Scientist: The target is the capsular polysaccharide assembling protein CapF C-terminal domain-containing protein from Candidatus Magasanikbacteria.

Target sequence: MSQRIHGQGQFIDIFDFKPDKSKPGRTLETAKIGDVYMSRLVIDPGITTGNYFHKKTRKMFYAGGGEILAAFEHVKTKQRKEMKLEYAKQAIHVPPHVAIATKNIGYNQAILIFFSDRPIRDEEDTFPYHVL

Starting minibinder: HSSEFDFENLDNPELREQVKEMAKPMAMGVQFFKSIGSEKRFRSLAKYFAPYAAYAAGDKELLEKLQKLIEEGKDEEIIKIAKEAKKKYLQ

A model of the two together, with the target as the first chain:
Amino acid sequence: MSQRIHGQGQFIDIFDFKPDKSKPGRTLETAKIGDVYMSRLVIDPGITTGNYFHKKTRKMFYAGGGEILAAFEHVKTKQRKEMKLEYAKQAIHVPPHVAIATKNIGYNQAILIFFSDRPIRDEEDTFPYHVL
Amino acid sequence: HSSEFDFENLDNPELREQVKEMAKPMAMGVQFFKSIGSEKRFRSLAKYFAPYAAYAAGDKELLEKLQKLIEEGKDEEIIKIAKEAKKKYLQ
């Protein structure tokens, strides 16, 4: 249940993100919106985060702010790509078995926004894999 | 005490700014789930997106229309509105 504002009459719902600060240098906030999950990831300068892949989870993400280097590697074929993300220019689908890592290469906090069909830090479907 | 959205909150600058920041990501999410063939998730997110987009645009007439459609359970019409609104954010 939300801790901020509760919708009544089912018109506009306001979702409170639940923070996860378990790793230093980044804050992950996730909310369930209907049948999907939205996550907001704030990354301090110089911090690399990610280094995971999923076997079932499908996700899309994009840069909400800051300067972010993203790296992807398919864990089976080893196909690899690195790219600098630009604010809201691209939505990137990360399918199962593609590992991702992101590094804040700027001097300010960086923001990533995710939509996924499962929680993106679900312990049962998140597998470590070094990319960066 | 529970809160309700109502049209008197259209002039709340904190709420409007929060909704504006959410509208673009939601539009991208709607497109994503549609593009990967997840019809259930596409439709679910689209129904939440439509009023967010109308509120973000300050379109009171559309908000009133959406409120009635939601109360009447007219999901297909809400989703149609969401599809049109999504285009603004995905240009």

Colleague: All structures and binding effects here are computed, not measured.

Scientist: What does Y52R do in the binder's second helix?

Colleague: It is predicted to bind worse. Tyr52 hydrogen-bonds to the backbone of the target's Asp13, while the arginine variant has no reliable placement. Arginine can donate hydrogen bonds too, but its flexible, charged chain may be a poor substitute for a rigid ring holding a hydroxyl in position. The starting sequence remains the working design.

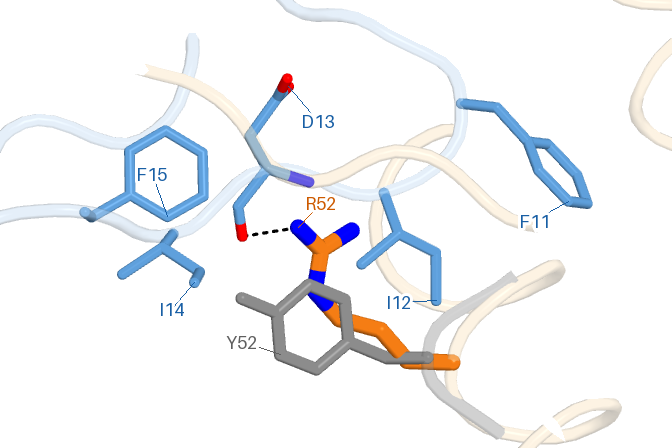
Y52R near target residues Phe11 to Phe15, with the old side chain gray, the new one orange and the target's residues blue. Each close-up shows one of several predicted models, with close polar atoms joined by dashes; only those that persist from model to model count as bonds in the text.

Scientist: How about S38V/R41N/Y55M?

Colleague: Predicted affinity decreases sharply, and the bound arrangement becomes uncertain. In the working design, Arg41 on the second helix lies against the target's Asp35, Val36 and Asp117 and hydrogen-bonds to the Asp35 backbone. Ser38 only grazes target Arg58, and Tyr55 has no lasting contact. Asparagine may lack the reach and charge for that acidic patch, though the three effects cannot be separated.

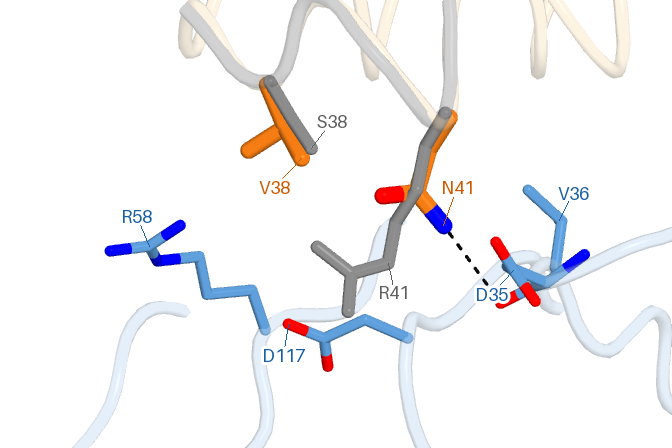
R41N and S38V beside the target's Asp35, Val36, Arg58 and Asp117.

Scientist: And P25H, in the first helix?

Colleague: That ranks far better and becomes the working design. Pro25 rests on the target's strand residues Met38, Tyr62 and Ile113. His25 keeps those contacts, reaches Phe115 and hydrogen-bonds to Tyr62. Its ring plausibly fills the site better while offering a polar partner, and removing proline may also ease the helix.

Scientist: Does the rest of the interface shift?

Colleague: Yes. Binder Phe5 gains target Ile14, Met26 gains Ile33, and Phe32 gains Phe115. Meanwhile, binder Lys40 loses its packing against the target's Asp35, and Arg41 loses its hydrogen bond there.

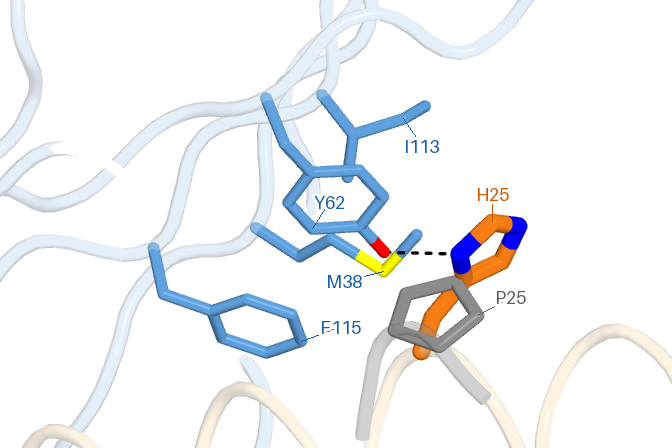
P25H among the target's Met38, Tyr62, Ile113 and Phe115.

Scientist: What follows from F5M/M28H/K40E?

Colleague: Predicted affinity is essentially unchanged, so the working design stays. In the binder's N-terminal loop, Phe5 contacts target Ile12 and Ile14, whereas Met5 meets Phe11. His28 leans on target Tyr62 as Met28 does, and residue 40 skims Asp35 with either charge. Binder Arg41 stops packing against Asp35. These positions appear tolerant, although gains and losses could be cancelling.

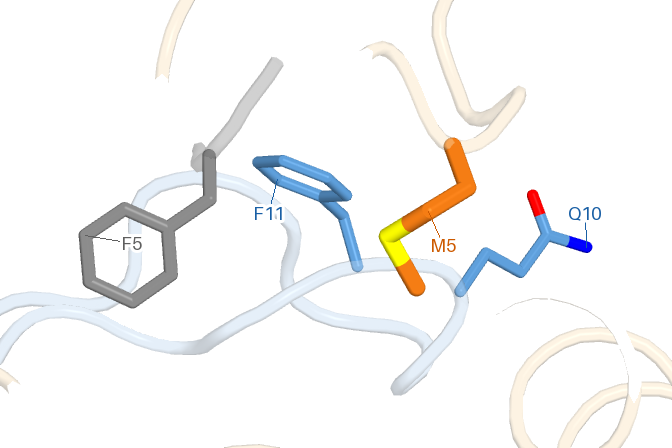
F5M near the target's Gln10 and Phe11, with the old binder laid onto the new pose.

Scientist: Where does F7S/F33Y/L45F land?

Colleague: It ranks far worse, with no dependable model of the complex. Binder Phe7 normally touches target Phe11. Phe33, on the first helix, covers the target's Val36, Phe115, Ser116 and Asp117, and Leu45, on the second, meets Ile33, Val36 and Phe115. Added bulk at both positions could crowd this shared, largely hydrophobic patch, and serine also removes a nonpolar surface.

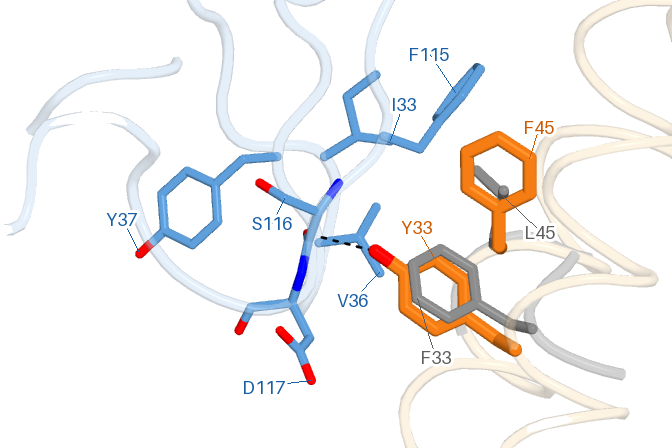
F33Y and L45F against the target's Ile33, Val36, Phe115 and Asp117.

Scientist: Suppose the step is E4H/F33Y/L45A.

Colleague: This is predicted to destabilize the complex greatly, leaving the new contacts unknown. Binder Glu4 only brushes target Ile12 and Ile14. Alanine would give up most of Leu45's hydrophobic reach, so that site may need a close fit. But this step shares F33Y with the previous one, and its added hydroxyl could account for both results.

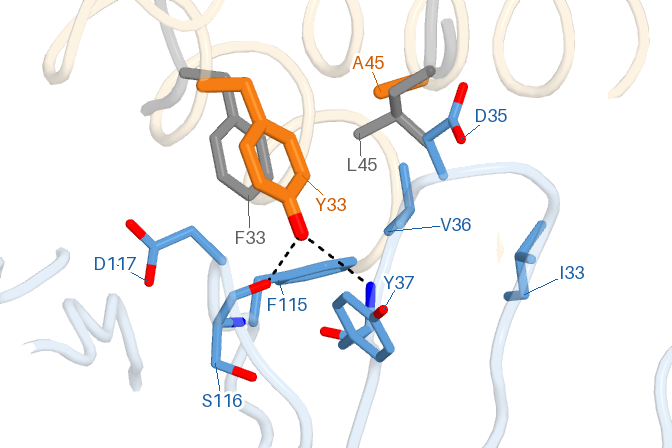
F33Y and L45A with the target's Ile33, Val36, Phe115 and Asp117.

Scientist: What about L66K alone, in the third helix?

Colleague: The variant is predicted to bind far worse, and it finds no convincing position on the target. Leu66 makes only marginal contact with target Phe11, which hardly explains such a drop. Perhaps leucine supports the packing of the binder's own helices, where a charged lysine would be costly.

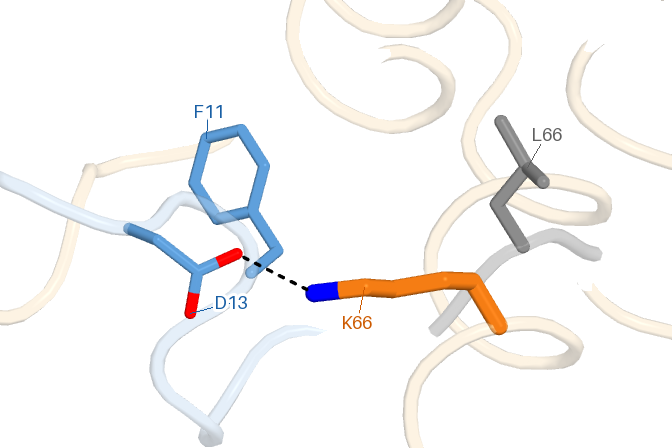
L66K near the target's Phe11 and Asp13.

Scientist: How does M22G/K40M/Y52E fare?

Colleague: There is a large decrease in predicted affinity, with no trustworthy pose. Binder Met22 sits against target Phe17 and Met38; glycine removes that side chain and tends to loosen helices. Tyr52 contacts target Ile12 and bonds to the Asp13 backbone, whereas glutamate would bring a negative charge near that aspartate. Lys40 is peripheral. Either of the more drastic losses could be responsible.

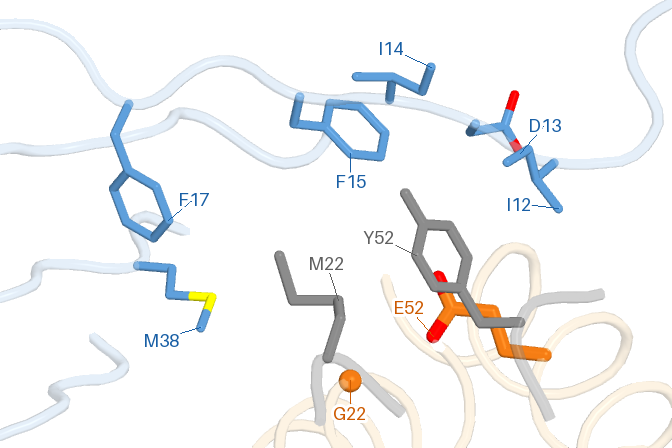
Y52E and M22G with the target's Ile12, Asp13, Phe17 and Met38.

Scientist: Does P51A, in the second helix, change anything?

Colleague: It ranks about level and is not carried forward. Pro51 touches target Ile12, while Ala51 touches Phe11. Binder Arg41 recovers its hydrogen bond to the target's Asp35 backbone, and Leu66 settles against Phe11. Extra contacts evidently need not improve a prediction, and neither does every proline replacement.

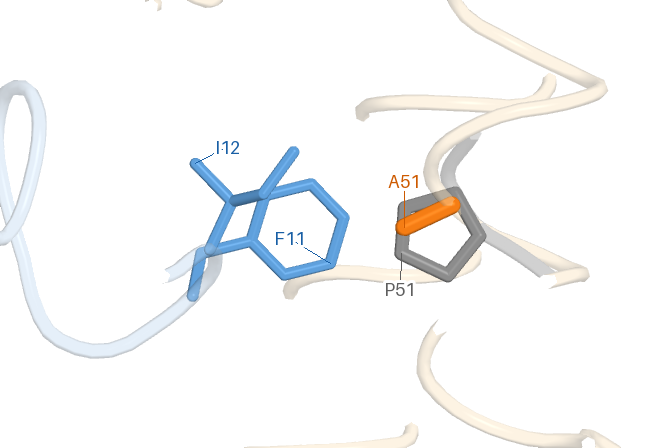
P51A beside the target's Phe11 and Ile12.

Scientist: What happens with S3T/F32L/F33L?

Colleague: The prediction is for much worse binding, and the placement is unresolved. Binder Ser3 only skirts target Ile5 and Ile14. Phe32, on the first helix, spans the target's Arg58, Lys59, Met60, His93 and Phe115, while Phe33 also meets Phe115. Leucines stay hydrophobic but lack the broad, flat faces that may matter here. No single edit is isolated.

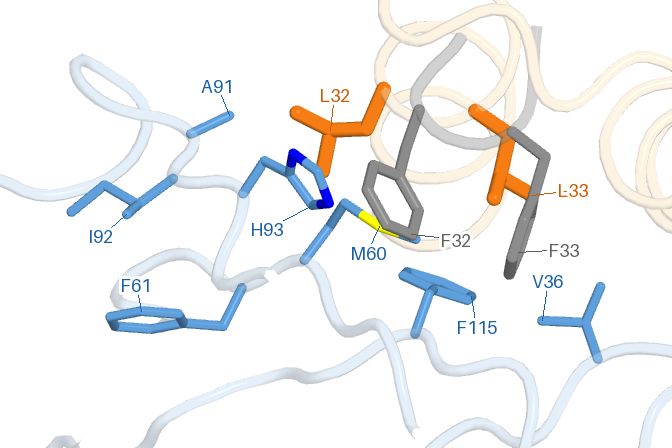
F32L and F33L near the target's Val36, Met60, His93 and Phe115.

Scientist: And F32V/I70V/E71R?

Colleague: Again the ranking is far worse, without a credible bound structure. Valine is much shorter than Phe32 and less comfortable in a helix. On the binder's third helix, I70V trims a side chain that contacts target Phe11, while Glu71 has no persistent target partner. Losing the ring is a plausible cause, but the other edits may contribute.

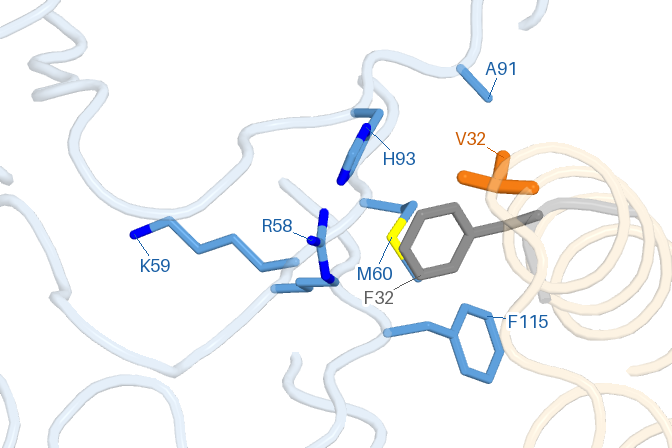
F32V facing the target's Arg58, Lys59, Met60, His93 and Phe115.

Scientist: What does F32D do by itself?

Colleague: Predicted affinity decreases steeply, and no pose is well supported. The target's Arg58 and Lys59 might seem to invite an acid, but Phe32 also packs against Met60, His93 and Phe115. Burying a small, charged group there would be costly. Together with the leucine and valine variants, this suggests that the site wants a large aromatic surface.

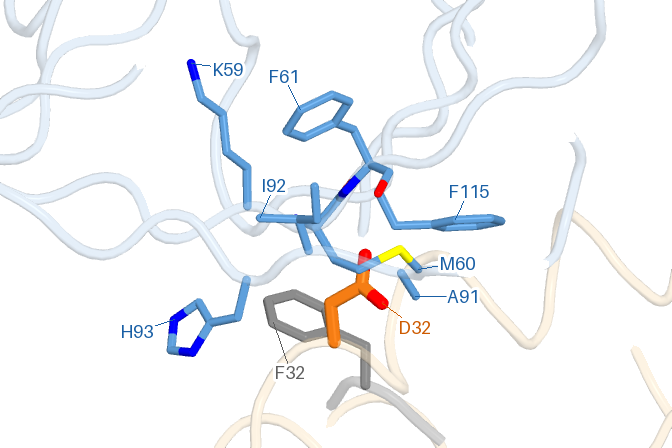
F32D near the target's Lys59, Met60, His93 and Phe115, with the variant laid onto the earlier design's pose.

Scientist: How is L45Y/Y48W/L66T judged?

Colleague: It is expected to destabilize the complex severely, and its contacts cannot be read reliably. Binder Tyr48 fits against the target's Asp13, Phe15, Ile33 and Gly34, a helical turn from Leu45, which shares Ile33. Enlarging both could overfill that stretch. Threonine also puts a polar group at position 66, already sensitive to lysine, so the cause is ambiguous.

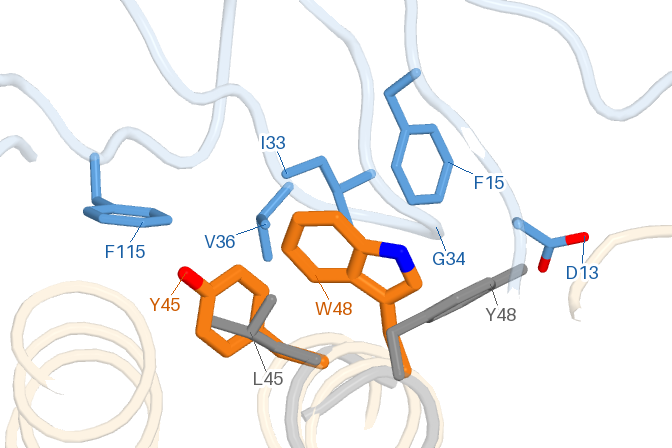
Y48W and L45Y near the target's Phe15, Ile33, Val36 and Phe115, with the variant laid onto the earlier design's pose.

Scientist: What comes of F7L/F33R/I36L?

Colleague: This step ranks much worse and gives no clear binding mode. In the working design, Phe7 contacts target Phe11, and Ile36 contacts target Arg58; both stay hydrophobic as leucine. F33R is the harsher change. Arginine might reach target Asp117, but would replace a ring against Val36 and Phe115 with a charged chain. That is a likely explanation, though not an isolated one.

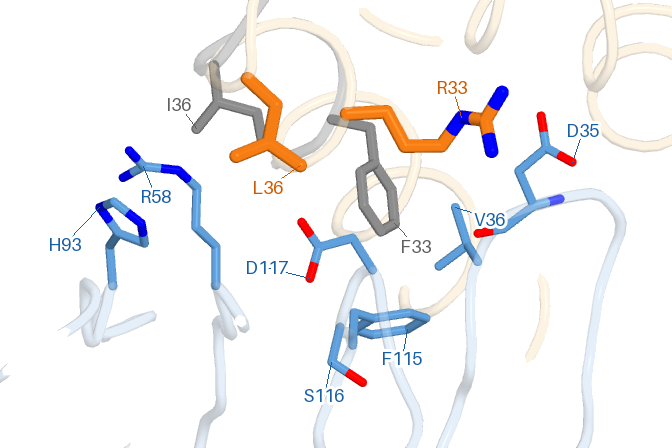
F33R and I36L with the target's Val36, Arg58, Phe115 and Asp117.

Scientist: And F5L/F7L/Y89F?

Colleague: Predicted affinity increases, and all three edits enter the working design. Leu5 keeps Phe5's contacts with target Ile12 and Ile14, while Leu7 gives up steady contact with Phe11. Residue 89, on the fourth helix, has no consistent target contact before or after. Binder Tyr52 gains target Phe15. The smaller loop residues may let nearby packing adjust, but the contacts do not establish which edit helps. F7L now looks a less likely cause of the previous drop.

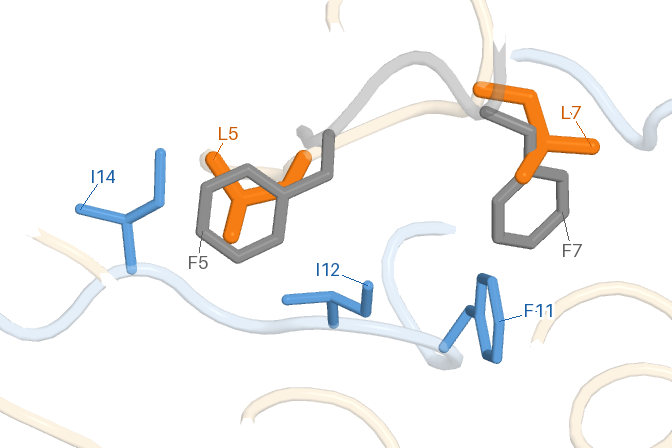
F5L and F7L beside the target's Phe11, Ile12 and Ile14.

Scientist: What about K60R, in the third helix?

Colleague: The ranking hardly moves, and the edit is not kept. Neither side chain engages the target steadily, and both are positively charged, which fits a neutral result.

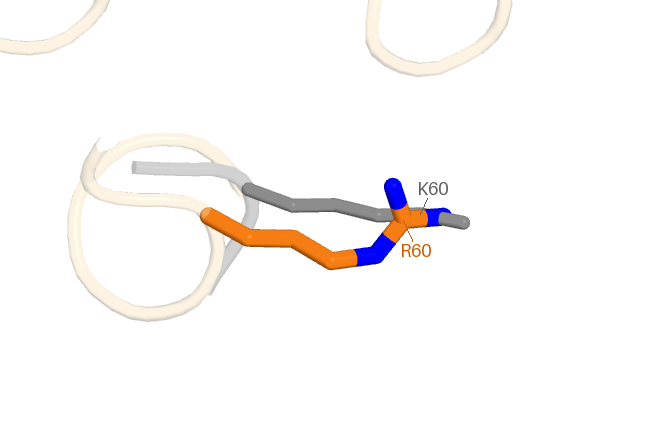
K60R, with no target residue close enough to be drawn.

Scientist: Which design is best overall?

Colleague: The one carrying F5L/F7L/P25H/Y89F. It ranks far better than the start, and its interface is predicted with confidence.

Final sequence: HSSELDLENLDNPELREQVKEMAKHMAMGVQFFKSIGSEKRFRSLAKYFAPYAAYAAGDKELLEKLQKLIEEGKDEEIIKIAKEAKKKFLQ

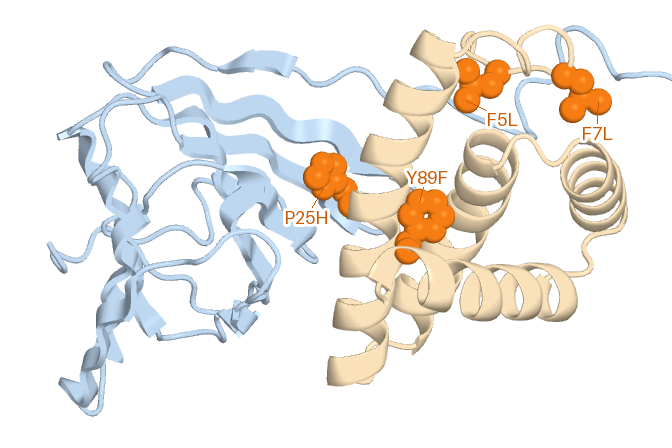
The final complex, with the target pale blue, the binder pale orange and the side chains that differ from the start as orange spheres.

Scientist: So what does this target want from a binder?

Colleague: The predictions favor closely fitted, mostly nonpolar cover for its strands, with well-placed hydrogen bonds. The clearest evidence supports binder His25 packing and bonding against target Tyr62, Phe32 lying over Met60, His93 and Phe115, and Tyr52 bonding to the Asp13 backbone. Leucine is also favored at binder position 66, perhaps for the fold.

Combined edits give weaker support for keeping binder Phe33 and Leu45 over target Val36 and Phe115, Tyr48 against Phe15 and Ile33, Met22 against Phe17 and Met38, and Arg41 near Asp35 and Asp117. Leucines suit the binder's N-terminal loop, at least alongside Phe89, and positions 28, 40, 51 and 60 appear more forgiving.

The predictions argue against introducing charges at binder positions 32, 52 and 66, even where an opposite charge on the target lies nearby. They also caution against shrinking the central aromatic rings or resizing the residues packed beside them.